Tuning a nanobody against a bacterial methyltransferase

The starting design is a nanobody (VHH) whose binding loops lie across helices and loops of a bacterial methylated-DNA--[protein]-cysteine S-methyltransferase. Every structure and binding outcome here is a computational prediction, and none comes from an assay.

Target: MFNIGGCSFPGVSRELPVSENYRKIWEVVRRIPPGKVATYGQVARLAGLGGQARMAGYALHAAPEEIGIPWHRVINARGQISLPRENGQYDLQKTLLEAEGIVFRNETVDLQRYRWRPEQENN

Starting design: QVQLVESGGGLVQPRGSLRLSCAASGFRISYRLVSWYRQAPGKEREMVSTIAPNVDKKNYSDSVKGRFTISRDNAKNTVYLHMNSLKPEDTAVYYCNANSRKSNPWGQGTQVTVSS

Folding the sequences together gives this model.
Amino acid sequence: MFNIGGCSFPGVSRELPVSENYRKIWEVVRRIPPGKVATYGQVARLAGLGGQARMAGYALHAAPEEIGIPWHRVINARGQISLPRENGQYDLQKTLLEAEGIVFRNETVDLQRYRWRPEQENN
Amino acid sequence: QVQLVESGGGLVQPRGSLRLSCAASGFRISYRLVSWYRQAPGKEREMVSTIAPNVDKKNYSDSVKGRFTISRDNAKNTVYLHMNSLKPEDTAVYYCNANSRKSNPWGQGTQVTVSS
């Protein structure tokens, strides 16, 4: 869409490149290991987009199925799933997390136990 | 457009076996949480079995555990429910569902009748 170095807009471009911000978010989310979770704010900060937790949510919604990112490992700061319960999306995320060994108590994940801590991964 | 079509139902004698199929079109079934549900007359729809995307994590209701097996064939874009040791109480319409962030299609169902 915006290909960009030699910008000319004779009309609205039909080809929309993936936002660079979405790509940064997807790369962070791909790093979350099975059995761990991250919050939207955490993902945004790690992507260099501090203060933009809603952008992380939009990027996860926009992710093509085929890129296979583990969107289900991202939850809100209260340790809860933010997806609506209708149309099965809440249950989808919960089932995927439970398949990885995460335990819910009162619809809440214990972030002290399950939060991904990438800064502790020294290579 | 996305569709699911169930097939393989029919009339079977007790202790018999059937294989149900849930064939997907318009999407790759391997990317989705696929579930079998059933609904007997006058009863609420109940979960029977699930298979998670991209992993081999399978779940079964207590009423079918040990008798039913869920499987996925990615080349045919199809999920199966292998039903063994069938009982009259397994009589129901069986539905499959393929849930994702993008859509949550259901099939129209296939009837399984276990004679008494």

Numbering is sequential along each chain and follows no antibody scheme. In the nanobody's CDR1, R32 forms a salt bridge with target E65, Y31 rests against target E65 and E66, and L33 meets target L92 and T95. In CDR2, P53 and K57 touch target L96 and A99, respectively. In CDR3, N99 hydrogen-bonds to the backbone of target G88, R101 lies against target W71 and L83, and K102 bonds to the backbone of target H61 and A63. All substitutions are in the nanobody, each made on the running best.

1. Assuming the N99R/R101L variant were built, would it beat the starting design at binding the target? Prediction: most likely, yes. In CDR3, R99 keeps the bond to the target's G88 backbone and adds one to the N87 backbone. L101 gives up target L83 and a backbone bond to Q89, nestling against W71, Q89 and L92. Leucine plausibly suits this greasy patch, but neither substitution can be credited alone. The pair becomes the running best.

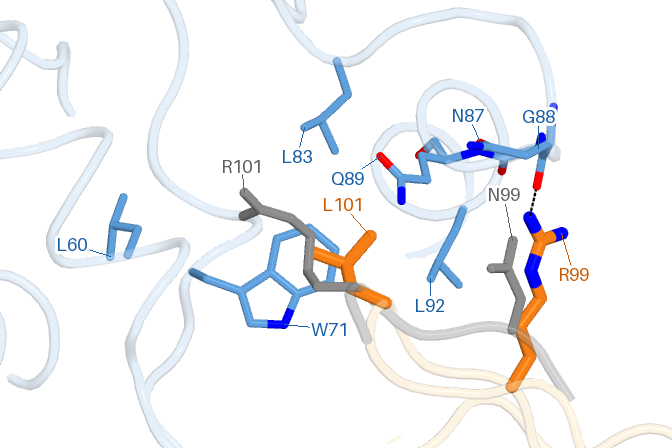
N99R/R101L near target W71, N87, G88 and L92, with old side chains in gray, new ones in orange and target residues in blue. Only one of the repeated predictions is pictured each time, with dashes for its possible hydrogen bonds; the text counts only contacts that most of the models share.

2. In which direction does R28I shift affinity for the target? Prediction: downward. This CDR1 arginine only grazes target E65, while isoleucine settles against target I67. Other contacts rearrange, with binder Y31 leaving target E66 and binder L33 leaving target T95. Losing a positive charge beside an acidic loop may cost more than the hydrophobic contact repays.

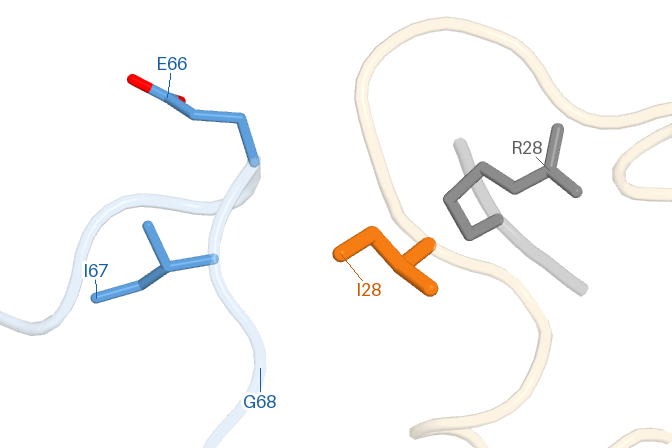
R28I beside target E66, I67 and G68.

3. Does R99G leave binding unchanged? Prediction: no, binding goes down. Glycine has no side chain to bond with the target's N87 and G88 backbone, and it scarcely reaches L92. The nanobody also shifts, pulling its P53 and K57 off target L96 and A99. This suggests that R99 helps hold the binder in position.

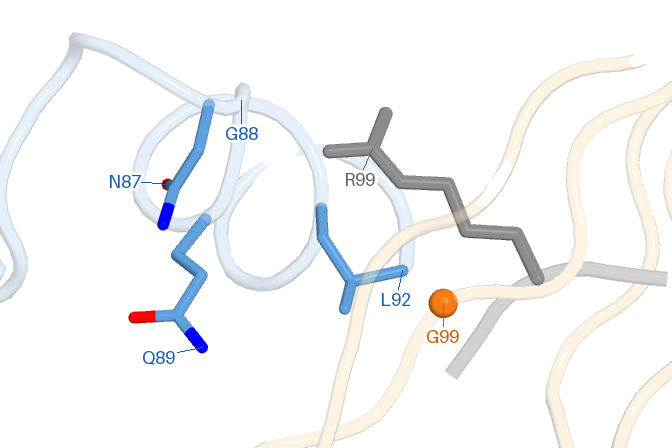
R99G beside target N87, G88, Q89 and L92.

4. Does R99L make the binder stick better to the target? Prediction: no, it makes binding much worse. Leucine still touches target G88 and L92, but cannot hydrogen-bond to the backbone as arginine does. Filling the space is apparently not enough here.

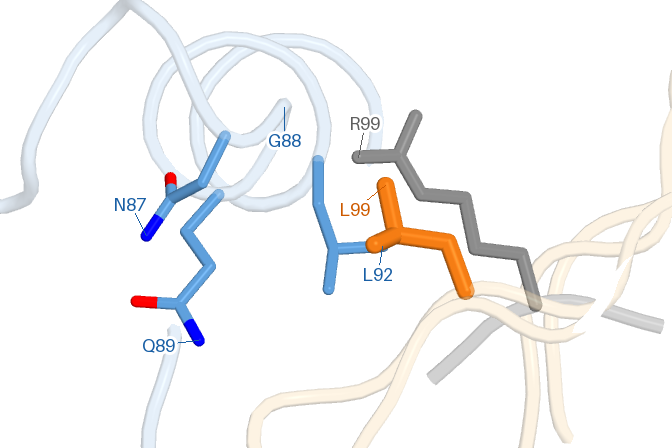
R99L with target N87, G88, Q89 and L92.

5. Does the R32Y/S100G variant show enhanced affinity over the running best? Prediction: no, greatly diminished. Beforehand, CDR1's R32 makes a salt bridge to target E65, and CDR3's S100 hydrogen-bonds to the same glutamate. The variant has no reliable modelled placement, so its contacts cannot be read. Changing both partners of E65 may be the trouble, but this round cannot separate them.

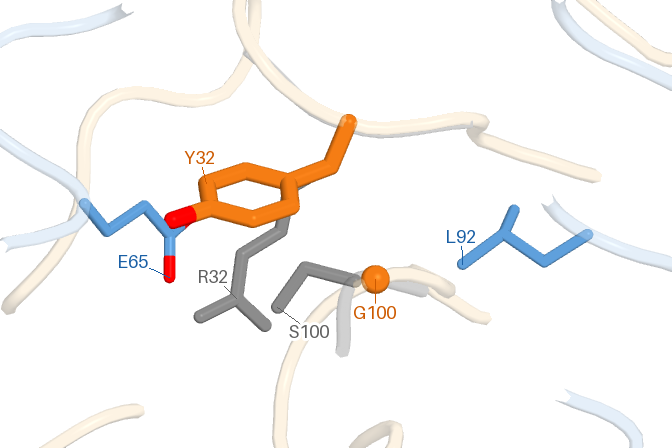
R32Y/S100G near target E65 and L92, with the variant overlaid on the earlier design's pose.

6. If the R99W variant were built, would it outdo the running best? Prediction: probably not; it would fall short. Tryptophan leans on target D91 and L92 but loses the backbone bonds to N87 and G88. Binder K102 also drops its bond to target H61. The large ring seems a poor trade for arginine's polar tip.

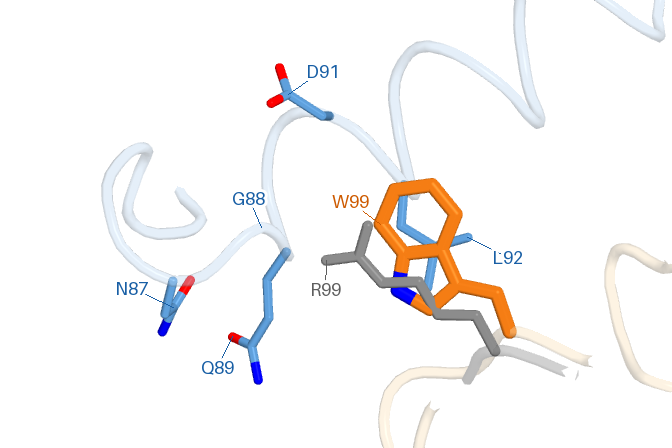
R99W near target N87, G88, D91 and L92.

7. Which way does R32K move affinity? Prediction: sharply downward. Lysine keeps the salt bridge to target E65, so the contacts do not explain the drop. Arginine's broad, flat tip may hold the glutamate in a geometry that lysine's single amino group cannot match.

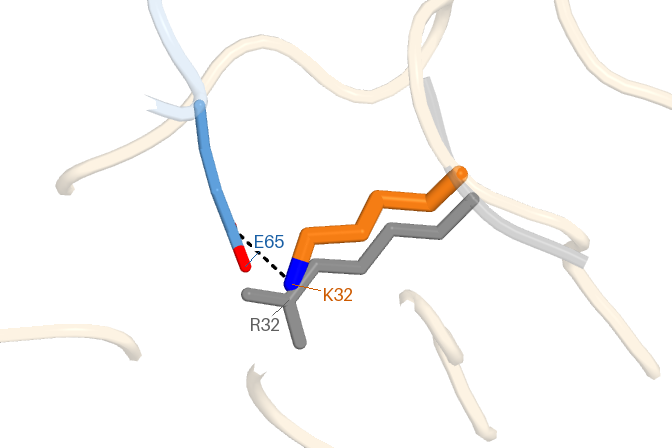
R32K beside target E65.

8. Is binding unchanged by P53K? Prediction: no, it falls a long way. Both side chains sit against target L96, so contacts alone say little. Proline may usefully stiffen CDR2, whereas lysine adds flexibility and puts a charge beside a hydrophobic residue.

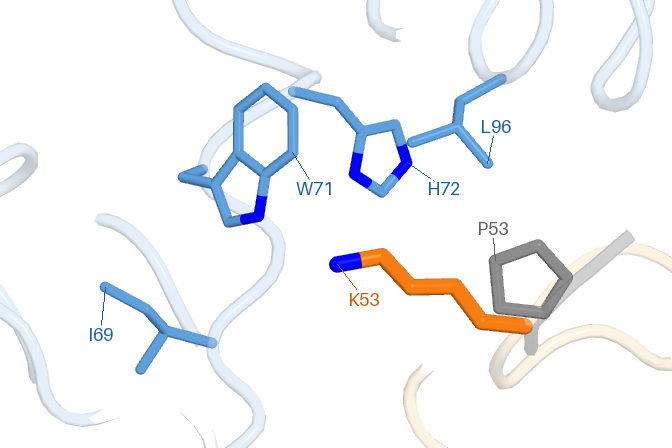
P53K among target I69, W71, H72 and L96.

9. Does N54D help the binder hold the target? Prediction: yes, it improves binding. The CDR2 asparagine only brushes target H72 and R73. Aspartate, nearly the same shape but negative, forms a salt bridge with R73. That gain seems to outweigh repulsion from nearby target E100, and N54D joins the running best.

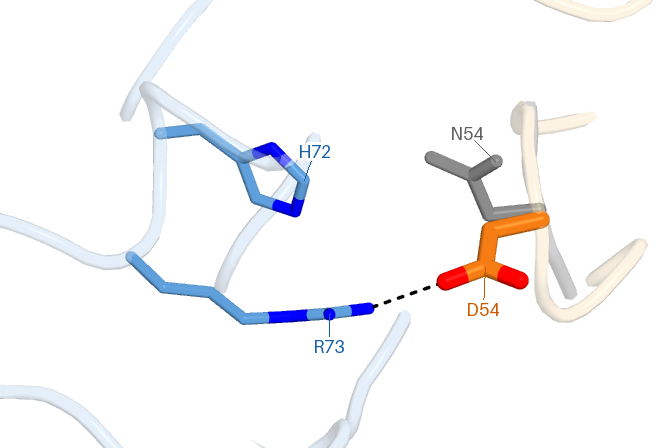
N54D beside target H72 and R73.

10. With D54 in place, does R28I enhance affinity over the running best? Prediction: no, it is diminished. Isoleucine now just skims target E66 and I67, replacing arginine's faint contact with E65. As in round 2, binder Y31, L33 and S100 lose contact with target E66, T95 and E65, respectively. The acidic loop again appears to prefer arginine.

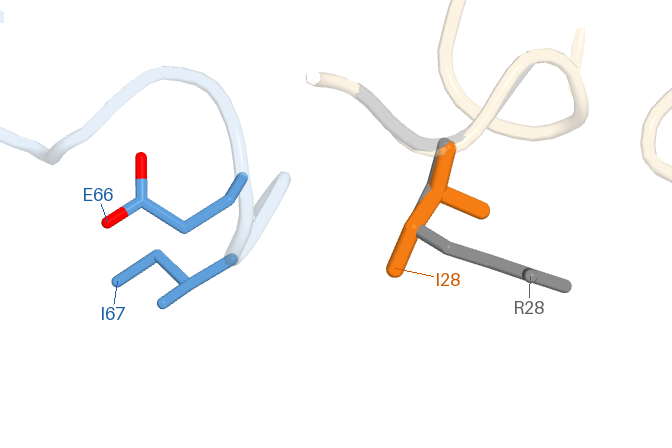
R28I near target E66 and I67, with the old binder overlaid on the new pose.

11. Would an A52T variant beat the running best? Prediction: probably not; they would be about even. In CDR2, alanine hardly reaches target A99, while the larger threonine contacts both L96 and A99. Binder V2, F27 and R28 engage target E65, but binder Y31, L33 and S100 each give up a contact. Gains and losses may cancel, and A52 stays.

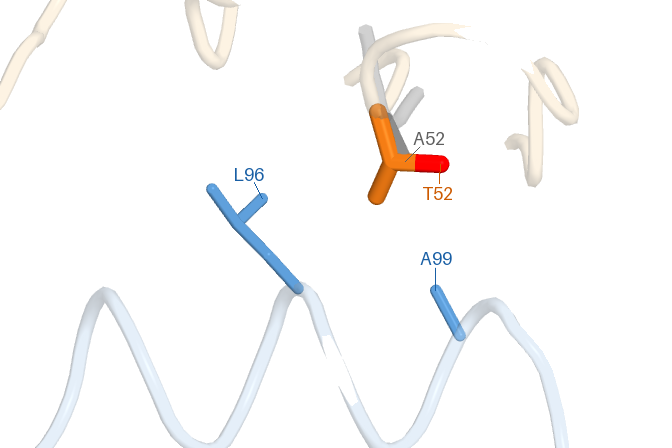
A52T beside target L96 and A99.

12. In which direction does R32Y alone shift affinity? Prediction: neither; it is likely about unchanged. Tyrosine replaces the salt bridge with a hydrogen bond to target E65. Binder L101 and K102 gain backbone bonds to target Q89 and E65, which may compensate. A positive charge therefore seems dispensable in this setting, though R32 is retained.

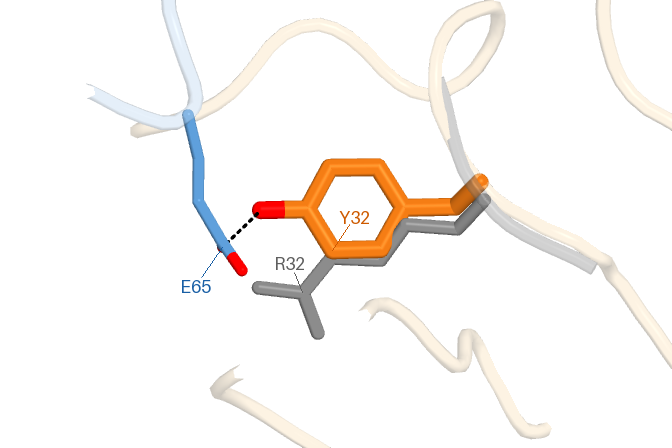
R32Y beside target E65.

13. Does R32K leave binding unchanged on the D54 background? Prediction: no, binding drops steeply. The salt bridge to target E65 survives, but binder L33 loses target T95 and binder R99 loses its bond to target G88. Since neutral tyrosine is tolerated, shape and bonding geometry probably matter more than charge at position 32.

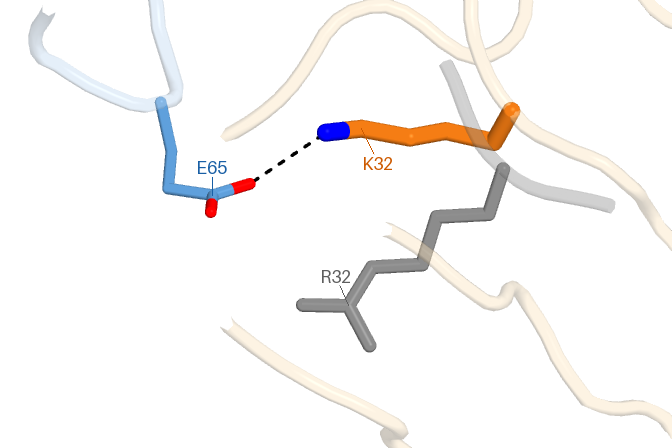
R32K with target E65.

14. Does R99T tighten the binder's grip? Prediction: no, it makes binding far worse. Arginine bonds to the target's G88 backbone and lies against G88 and L92, while threonine keeps only a glancing contact with L92. Although polar, it is probably too short to make the bond.

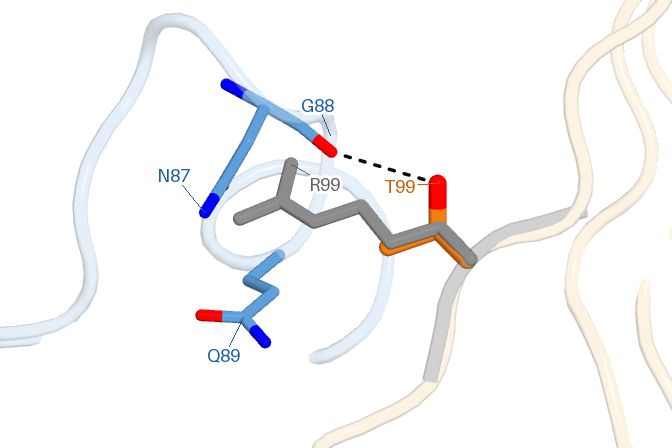
R99T near target N87, G88 and Q89, with the old binder overlaid on the new pose.

15. Does S100G alone show enhanced affinity over the running best? Prediction: yes, enhanced. Serine's hydrogen bond to target E65 disappears, and glycine lightly touches target W71 and L92. Binder V2, F27 and R28 engage E65 instead. A52T brings similar contacts without a gain, so these cannot be the whole explanation; glycine may also let CDR3 bend more comfortably. S100G is carried forward.

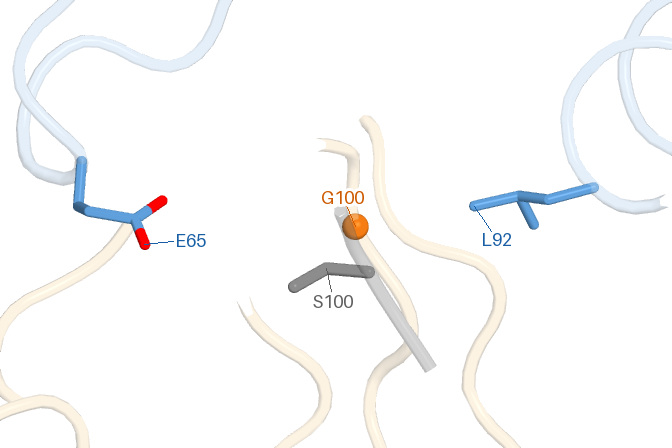
S100G near target E65 and L92.

16. Assuming the V55A/R99Y variant were built, would it beat the running best? Prediction: probably not; it would fall far short. In the running best, CDR2's V55 sits against target P34 and E100, while R99 bonds to the target's G88 backbone. The variant cannot be placed on the target with confidence. Losing R99 fits earlier rounds, but the share due to V55A is unknown.

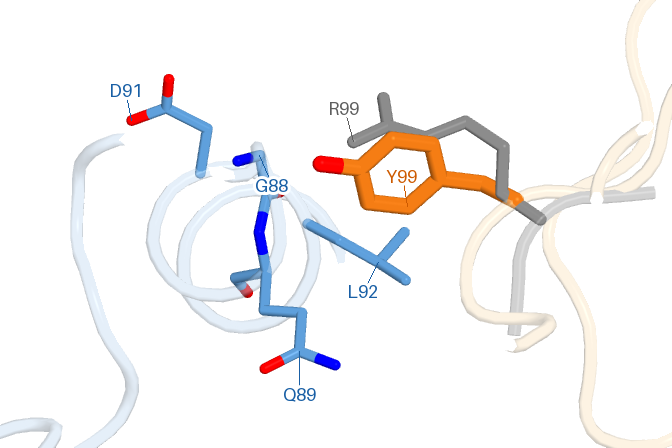
R99Y near target G88, Q89, D91 and L92, with the variant overlaid on the earlier design's pose.

The best design overall carries N54D/N99R/S100G/R101L. It is predicted to bind far better than the start, with a confidently modelled interface.

Final design: QVQLVESGGGLVQPRGSLRLSCAASGFRISYRLVSWYRQAPGKEREMVSTIAPDVDKKNYSDSVKGRFTISRDNAKNTVYLHMNSLKPEDTAVYYCNARGLKSNPWGQGTQVTVSS

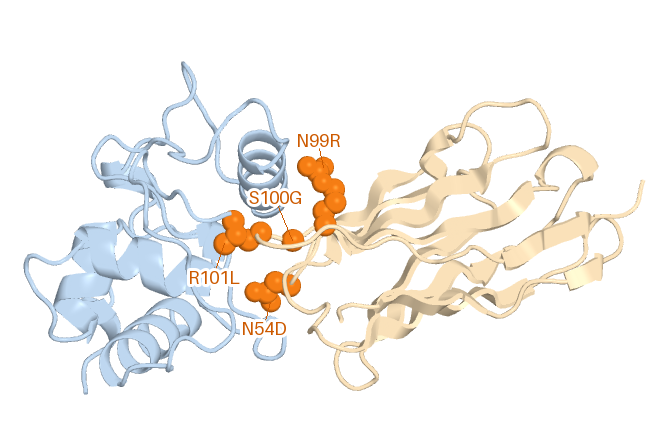
The whole final complex, with the target in pale blue, the binder in pale orange and side chains that differ from the start as orange spheres.

So what does this target want? The predictions favor arginine at binder position 99, reaching the backbone of target G88, and aspartate at 54, pairing with target R73. They favor glycine at 100 and proline at 53, against target L96. Leucine at 101 sits by target W71, though it is tested only together with R99. Around target E65, they favor arginines at binder positions 28 and 32, with tyrosine comparable at 32 while S100 is present. The final model also has binder L33 on target L92 and L96, and binder K102 bonded to the backbone of target H61 and A63, though neither is varied.

The predictions argue against lysine at 32 or 53, isoleucine at 28, and glycine, leucine, threonine or tryptophan at 99. They also caution against combining Y32 with G100, a pair that fares badly on the earlier N54 background, even though each is later tolerated or favored alone.